Researcher: An arginine on a loop stands out at this site on the target, a DUF1330 domain-containing protein from Acidimicrobiia. The binder is a 69-residue minibinder.

Target sequence: MYRSEYVRMPSSNHKGSAQETKAEDMAGYFVLHTKWHTLERLSEYQQGAQEAVAEYGGKFLVYDVRPEVIEGESEHAATVILEFADLETVKAWYNSPGYQKVLQIRLESSEGIGRFVTNSG

Starting binder sequence: QTIAERASQGIPLSVLLMADEEELRKLLASWLKKQGIKLSPEEEERTFQELLPVWRRKVAEYDRRKAAQ

Folding the sequences together gives this model.
């Protein structure tokens, strides 16, 4: 009786158990909560920021311009969470010429909190 | 197509979603200037009053779709 399992590859060198080492490659995040008070250049910032994120291999995990506030005193109108390969990469992106070119738009047009974040483990 | 309808389509949705009514008025003024559209104060006020219900509908529709998820 031959059992030919669909999932079973004849090769025995698959790396199917690599999941446990993934915690050692800790992603880096940029977490931003902002309230924009001057909206005229928001679109220019969004475009430039997105281009810089892509250049550094980042991913938009969360982009909510109207998050629901369920508790607290938050007046921040938007929440952004970006994921990068690690903390070094998110810091390199933040300090990149591409992002720095548009960063002043956000700093002058909004108030809020930005953080570099990773898992505590 | 009215000036208000053009403004509602020309201003990005993400920007409209962040605005309150006072900010919407400023966005309209800025957009008109960028388009080279010159309106009297009375015409601009009328345009803003036409824009308000369009904007409110866009915001409400976004919130409804988000809540339905």
């Amino acid at each position: 009786m031959y059992r030919s399992e669909y999932v079973r590859m004849p090769s025995s060198n698959h790396k199917g158990s690599a999941q446990e080492t993934k915690a050692e490659d800790m992603a880096g995040y940029f977490v931003l909560h902002t309230k924009w008070h001057t909206l005229e250049r928001l679109s220019e910032y969004q475009q430039g920021a997105q281009e810089a994120v892509a250049e550094y291999g980042g991913k938009f995990l969360v982009y909510d311009v109207r998050p629901e506030v369920i508790e607290g005193e938050s007046e921040h109108a938007a929440t952004v969470i970006l994921e990068f390969a690690d903390l070094e990469t998110v810091k390199a992106w933040y300090n990149s010429p591409g992002y720095q070119k548009v960063l002043q738009i956000r700093l002058e047009s909004s108030e809020g909190i930005g953080r570099f974040v990773t898992n505590s483990g | 197509q009215t000036i208000a309808e053009r403004a509602s389509q020309g201003i990005p949705l993400s920007v409209l979603l962040m605005a309150d009514e006072e900010e919407l008025r400023k966005l309209l003024a800025s957009w008109l200037k960028k388009q080279g559209i010159k309106l009297s104060p009375e015409e601009e006020e009328r345009t803003f009053q036409e824009l308000l219900p369009v904007w409110r509908r866009k915001v409400a529709e976004y919130d409804r779709r988000k809540a339905a998820q």

How do the two meet?

Modeller: All structures and outcomes here are computed, with binding judged from scores of modelled interfaces and never measured. That arginine, target Arg66, forms a salt bridge with binder Asp63, lies against Tyr62 and Leu17, and has a backbone hydrogen bond with Leu17. Binder Lys66 bonds to its backbone and pairs with target Asp64.

Binder Val15, Leu17, Met18, Glu23 and Leu27 cover a hydrophobic patch made of target Trp36, Leu39, Leu42 and Val65. Binder Ser14 hydrogen-bonds to target Gln46.

Researcher: Take the best design so far as the parent each time. What does S30G do in helix 3?

Modeller: It scores level with the parent. Binder Ser30 only grazes target Glu40, and glycine makes no lasting contact, so there seems little to lose.

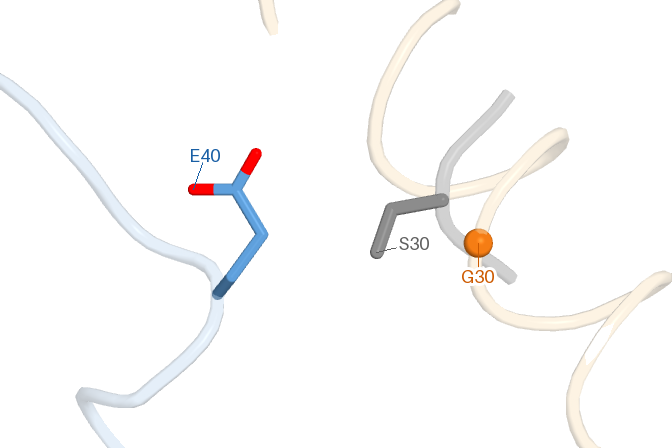
S30G beside target Glu40, with the old side chain in gray, the new in orange and the target in blue. Here and below, any dashes link polar atoms that lie close in one sampled model; the text goes by what most predictions agree on, which may be fewer bonds.

Researcher: And K34R, further along that helix?

Modeller: Predicted binding is about the same. Lysine and arginine are both positive, and each only brushes target Glu40.

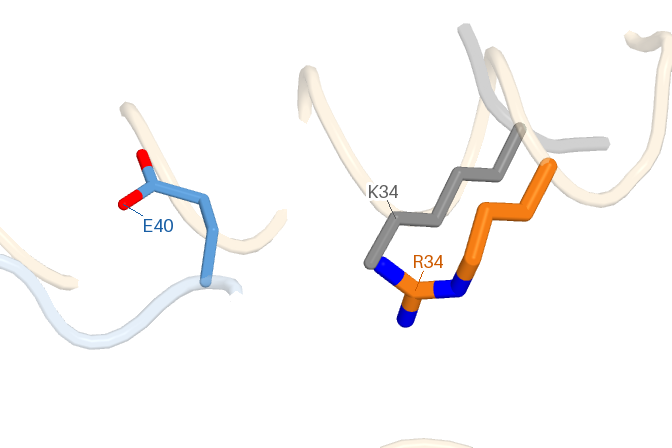
K34R with target Glu40.

Researcher: How does M18W in helix 2 fare?

Modeller: It ties with the parent. Tryptophan keeps methionine's contacts with target Trp36, Leu39, Leu42 and Val65 and also reaches Tyr63 and Ala78. Elsewhere, gains include a salt bridge from binder Asp20 to target Lys35, but binder Ser14, Val15 and Leu17 lose target Gln46, Leu42 and Val65, respectively. The larger ring may simply trade some contacts for others.

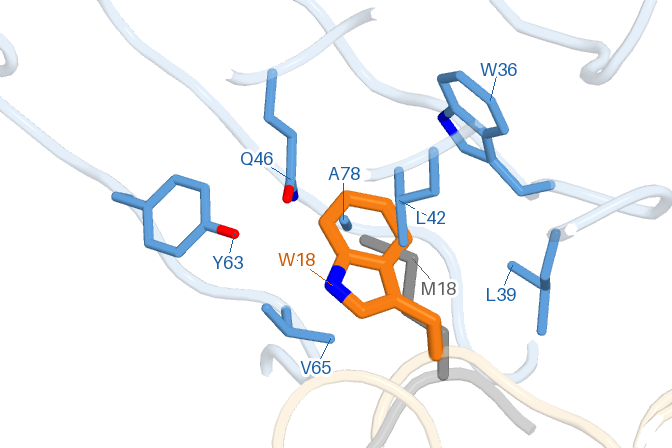
M18W among target Trp36, Leu39, Leu42, Tyr63, Val65 and Ala78.

Researcher: What about V59I/D63E in helix 4?

Modeller: The score hardly moves. Isoleucine, like valine, only skims target Arg66, and glutamate preserves the salt bridge to it. Either acid appears able to reach.

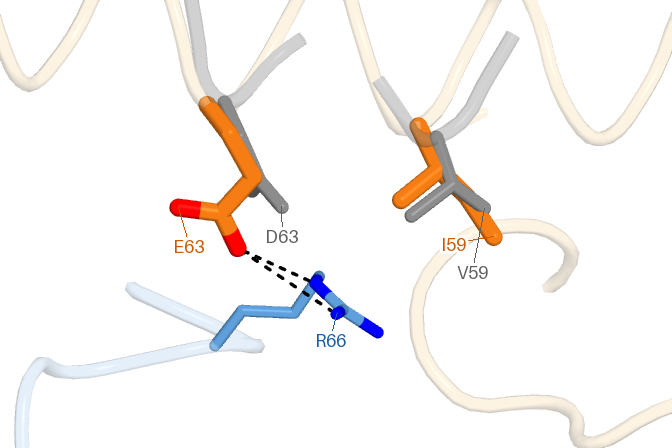
V59I/D63E with target Arg66.

Researcher: What happens with S30L?

Modeller: This mutant is a comparable predicted binder. Leucine rests against target Glu40 more fully than serine does, but with glycine also neutral, side-chain size seems to matter little here.

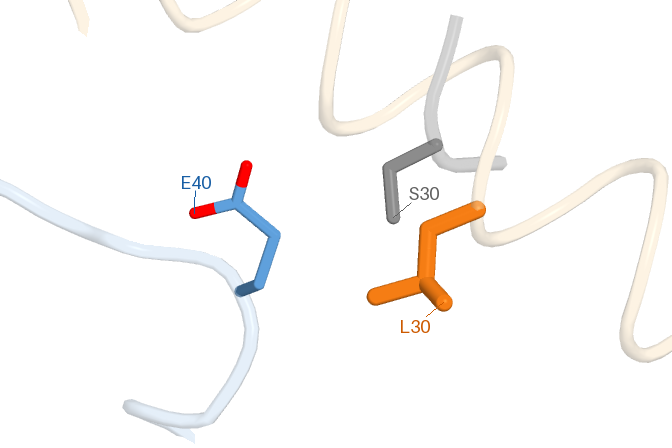
S30L with target Glu40.

Researcher: And P12D, in a binder loop?

Modeller: It scores much like the parent. Aspartate turns proline's faint contact with target Ser43 into a hydrogen bond, which may be worth little more than the bonds to water it replaces.

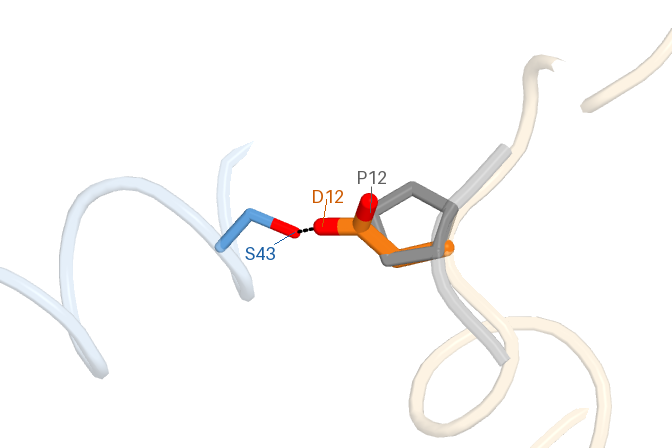
P12D with target Ser43.

Researcher: How about E23T/K66E, in helices 3 and 4?

Modeller: The pair is neutral by the score. Binder position 23 moves from target Leu39 to His37. Binder Glu66 loses lysine's salt bridge and backbone bond and puts a negative charge near target Asp64 and Glu68. That looks unfavorable, but other contacts rearrange, including a new bridge from binder Asp20 to target Lys35, and may compensate. The starting design is still the parent.

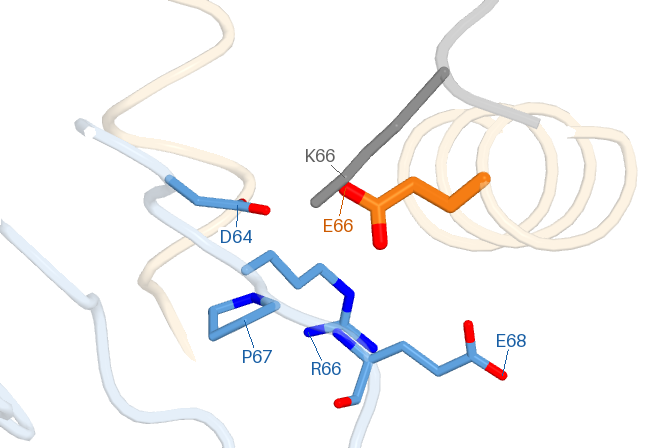
K66E with target Asp64, Arg66, Pro67 and Glu68.

Researcher: What comes of L17V/L27K, in helices 2 and 3?

Modeller: It is a poorer predicted binder and is dropped. In the parent, Leu17 lies against target Val65 and Arg66, and Leu27 against Leu39. The mutant cannot be placed reliably, so its contacts are unknown. Shortening one leucine and swapping the other for a charged residue could each disturb hydrophobic packing, and the blame cannot be divided.

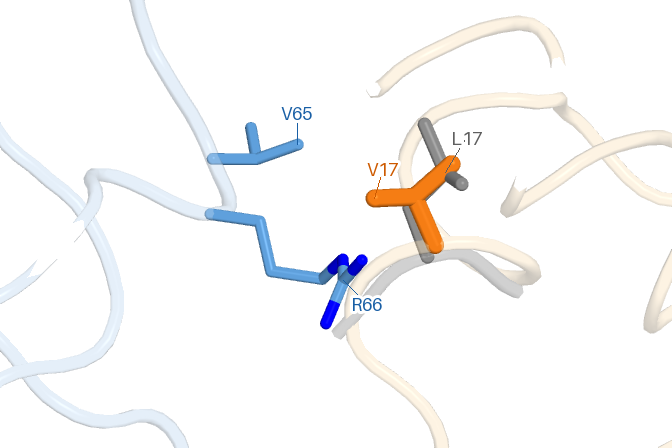
L17V with target Val65 and Arg66.

Researcher: What does E23M do?

Modeller: It scores above the parent and is carried forward. Glutamate rests on target Leu39, whereas methionine contacts both Leu39 and His37. A flexible, uncharged side chain probably suits the edge of this hydrophobic patch better than a carboxylate.

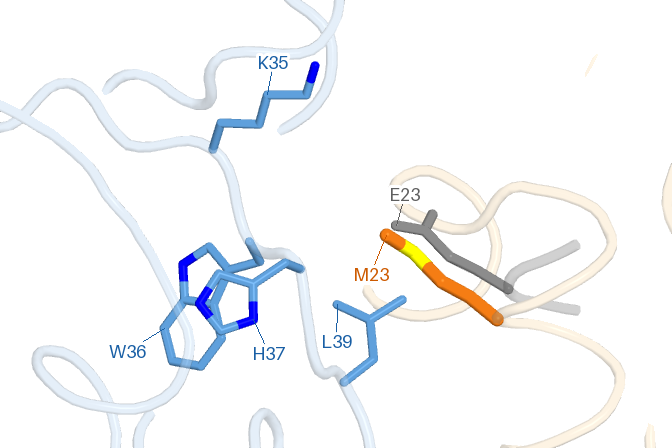
E23M with target Lys35, Trp36, His37 and Leu39.

Researcher: And A19Y, in the loop after helix 2?

Modeller: It is expected to be a far weaker binder, so alanine stays. Tyrosine presses on target Leu39, which alanine hardly reaches, and the binder shifts. Binder Met18 loses target Leu39, Val15 loses Leu42 and Ser14 loses Gln46, although Asp20 gains a bridge to Lys35. The original arrangement seems to lack room for the ring.

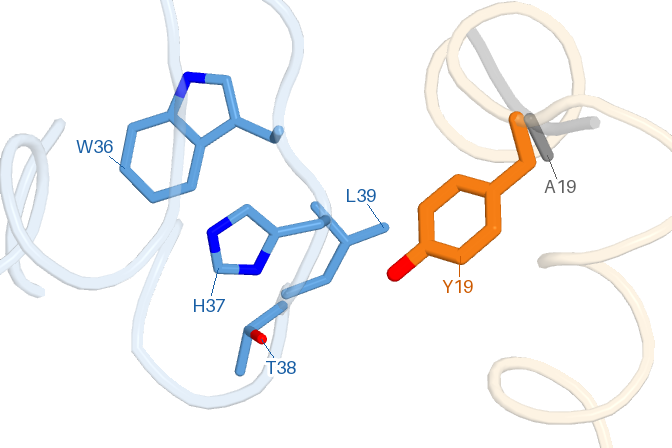
A19Y with target Trp36, His37, Thr38 and Leu39, the old binder overlaid on the new pose.

Researcher: How does M23F/K66R compare?

Modeller: It is inferior by the score and is not kept. Phenylalanine retains contact with target His37 and Leu39. Binder Arg66 keeps lysine's bonds and adds packing against target Pro67. However, binder Ser14, Val15 and Met18 lose the same contacts as with A19Y. The rigid ring may displace helix 2, but this pair does not isolate either mutation.

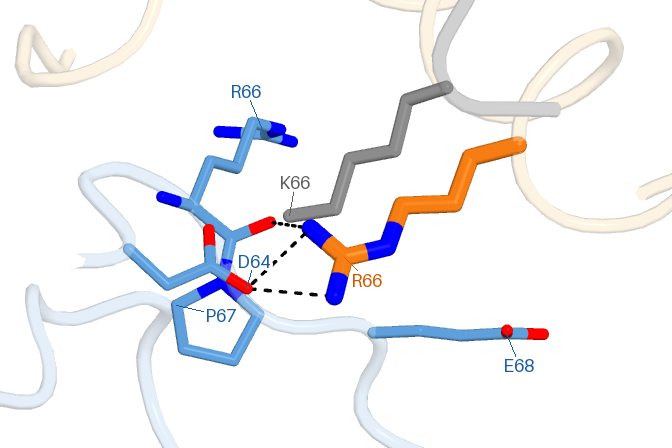
K66R with target Asp64, Arg66, Pro67 and Glu68.

Researcher: What about K26R/D63E, in helices 3 and 4?

Modeller: Expected binding is essentially unchanged. Binder Arg26 makes a salt bridge with target Glu40, which lysine only brushes, and Glu63 maintains the bridge to target Arg66. The added pairing brings no clear benefit here.

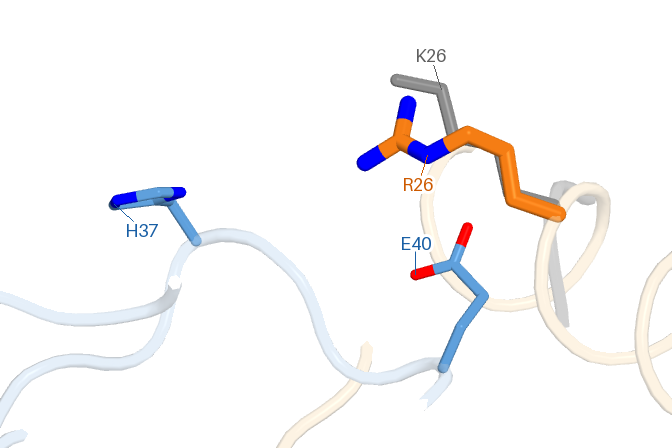
K26R, from K26R/D63E, with target His37 and Glu40.

Researcher: And K26R alone?

Modeller: It also scores level, leaving the E23M design as parent. Arginine bridges to target Glu40 and now hydrogen-bonds to the backbone of His37 too. The contacts do not explain why the score stays put.

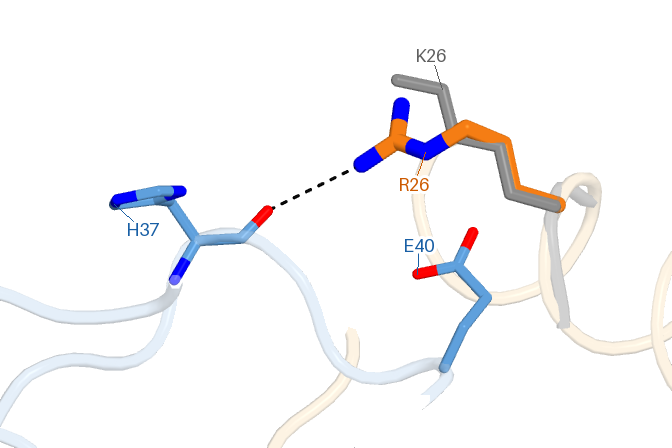
K26R with target His37 and Glu40.

Researcher: What does T47S do in helix 4?

Modeller: The score shows no real difference. Neither threonine nor serine holds a contact with the target, and the swap retains a small polar side chain.

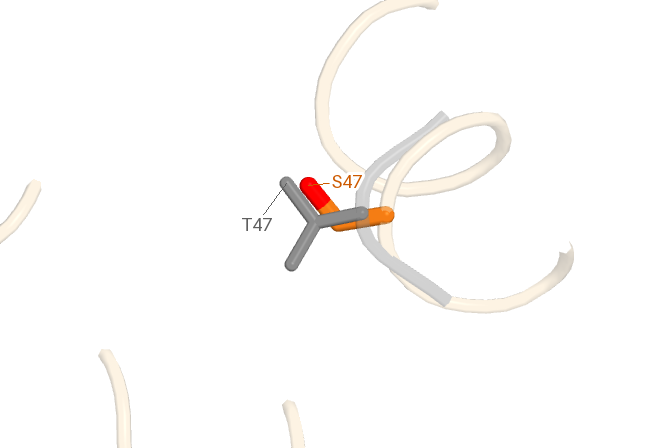
T47S, with no target residue near enough to draw.

Researcher: How does P12Y fare?

Modeller: It is on a par with the parent by the score. Tyrosine settles against target Ser43, which proline scarcely meets, and hydrogen-bonds to Gln47. Together with P12D, this suggests that extra contacts from this loop position count for little.

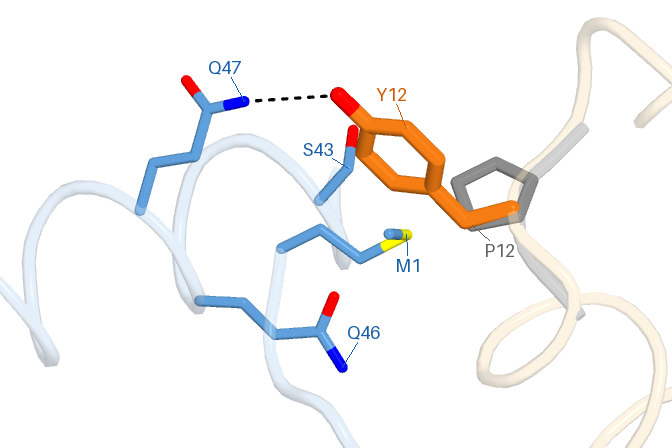
P12Y with target Met1, Ser43, Gln46 and Gln47.

Researcher: What happens with K26R/K66R?

Modeller: This mutant is superior by the score and becomes the parent. Binder Arg26 engages target Glu40 and the His37 backbone. Binder Arg66 keeps the bonds to target Asp64 and the Arg66 backbone and adds contact with Pro67, while binder Ser14 loses its bond to Gln46. Since K26R alone is neutral, K66R appears to help in this setting, perhaps because its flat guanidinium group can pack as well as bond. Whether it helps alone is unknown.

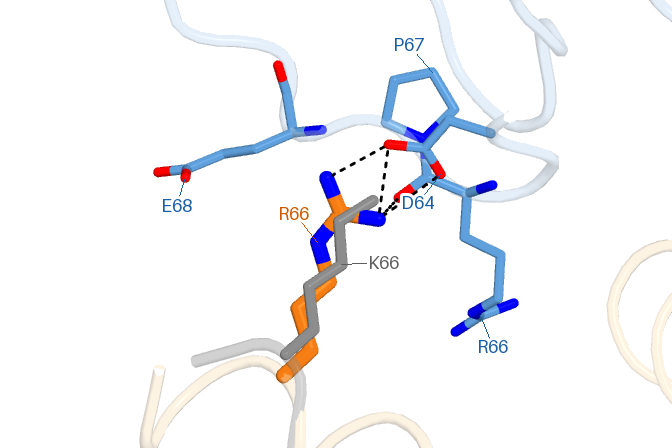
K66R, from K26R/K66R, with target Asp64, Arg66, Pro67 and Glu68.

Researcher: And R26M?

Modeller: It scores far below the parent, so arginine remains. Methionine loses the bond to the target His37 backbone and the bridge to Glu40, which it merely grazes. Lysine also lacks those bonds yet ties with arginine in the earlier parent, so they may not explain the whole drop. Positive charge itself may matter, or the two binder arginines may depend on each other.

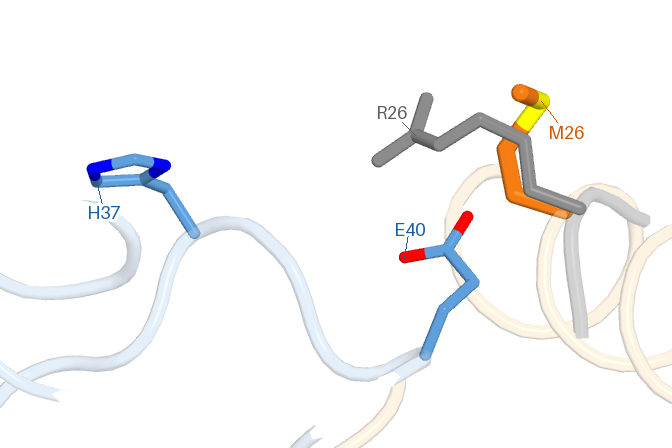
R26M with target His37 and Glu40.

Researcher: What does S14Y do in helix 2?

Modeller: It is expected to be a stronger binder and is kept. In this parent, serine has only glancing contact with target Gln46, Tyr63 and Val65. Tyrosine lies against target Leu42, Ser43, Gln46 and Tyr63, probably covering surface that serine leaves open.

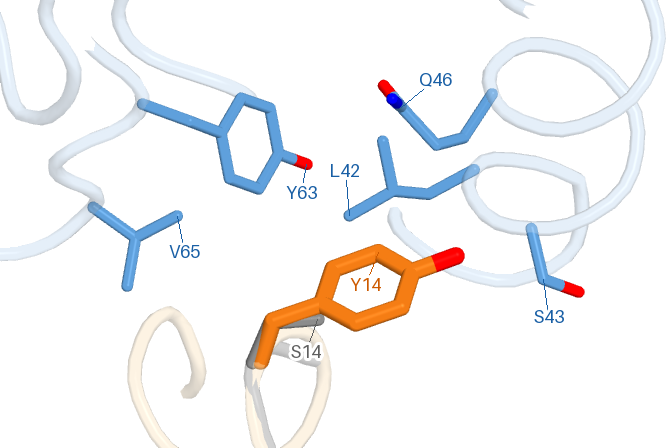
S14Y with target Leu42, Ser43, Gln46, Tyr63 and Val65.

Researcher: Which design comes out best overall?

Modeller: The one carrying S14Y/E23M/K26R/K66R. It scores far above the start, and its interface is predicted with confidence.

Final binder sequence: QTIAERASQGIPLYVLLMADEEMLRRLLASWLKKQGIKLSPEEEERTFQELLPVWRRKVAEYDRRRAAQ

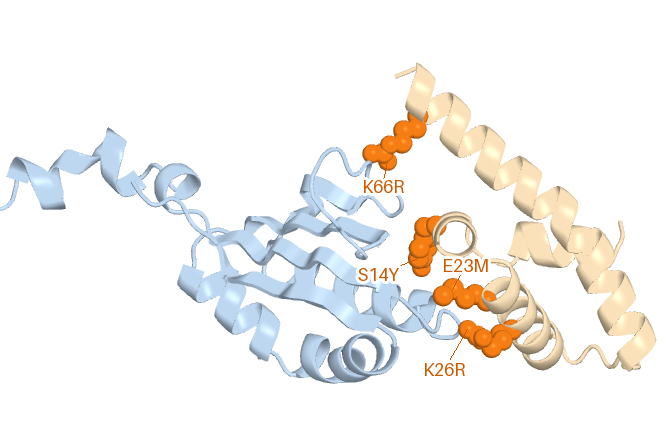
The final complex, with the target in pale blue, the binder in pale orange and side chains that differ from the start as orange spheres.

Researcher: So what does this target want from a binder?

Modeller: The predictions favor hydrophobic cover flanked by complementary charges. Binder Val15, Leu17, Met18 and Leu27 cover the target's nonpolar patch, extended by tyrosine at 14 and flexible methionine at 23. On one flank, they favor a positive residue at binder 26 facing target Glu40, best as arginine together with arginine at binder 66, which meets target Asp64 and Pro67 on the other flank. Target Arg66 is held by binder Leu17, Tyr62 and either acid at 63.

They disfavor a bulky ring at binder 19, methionine in place of Arg26, and the pairs L17V/L27K and M23F/K66R. The mutations tried at binder 12, 30, 34 and 47 make little difference. Added bulk appears most useful where it covers open target surface while leaving the existing helix 2 packing in place.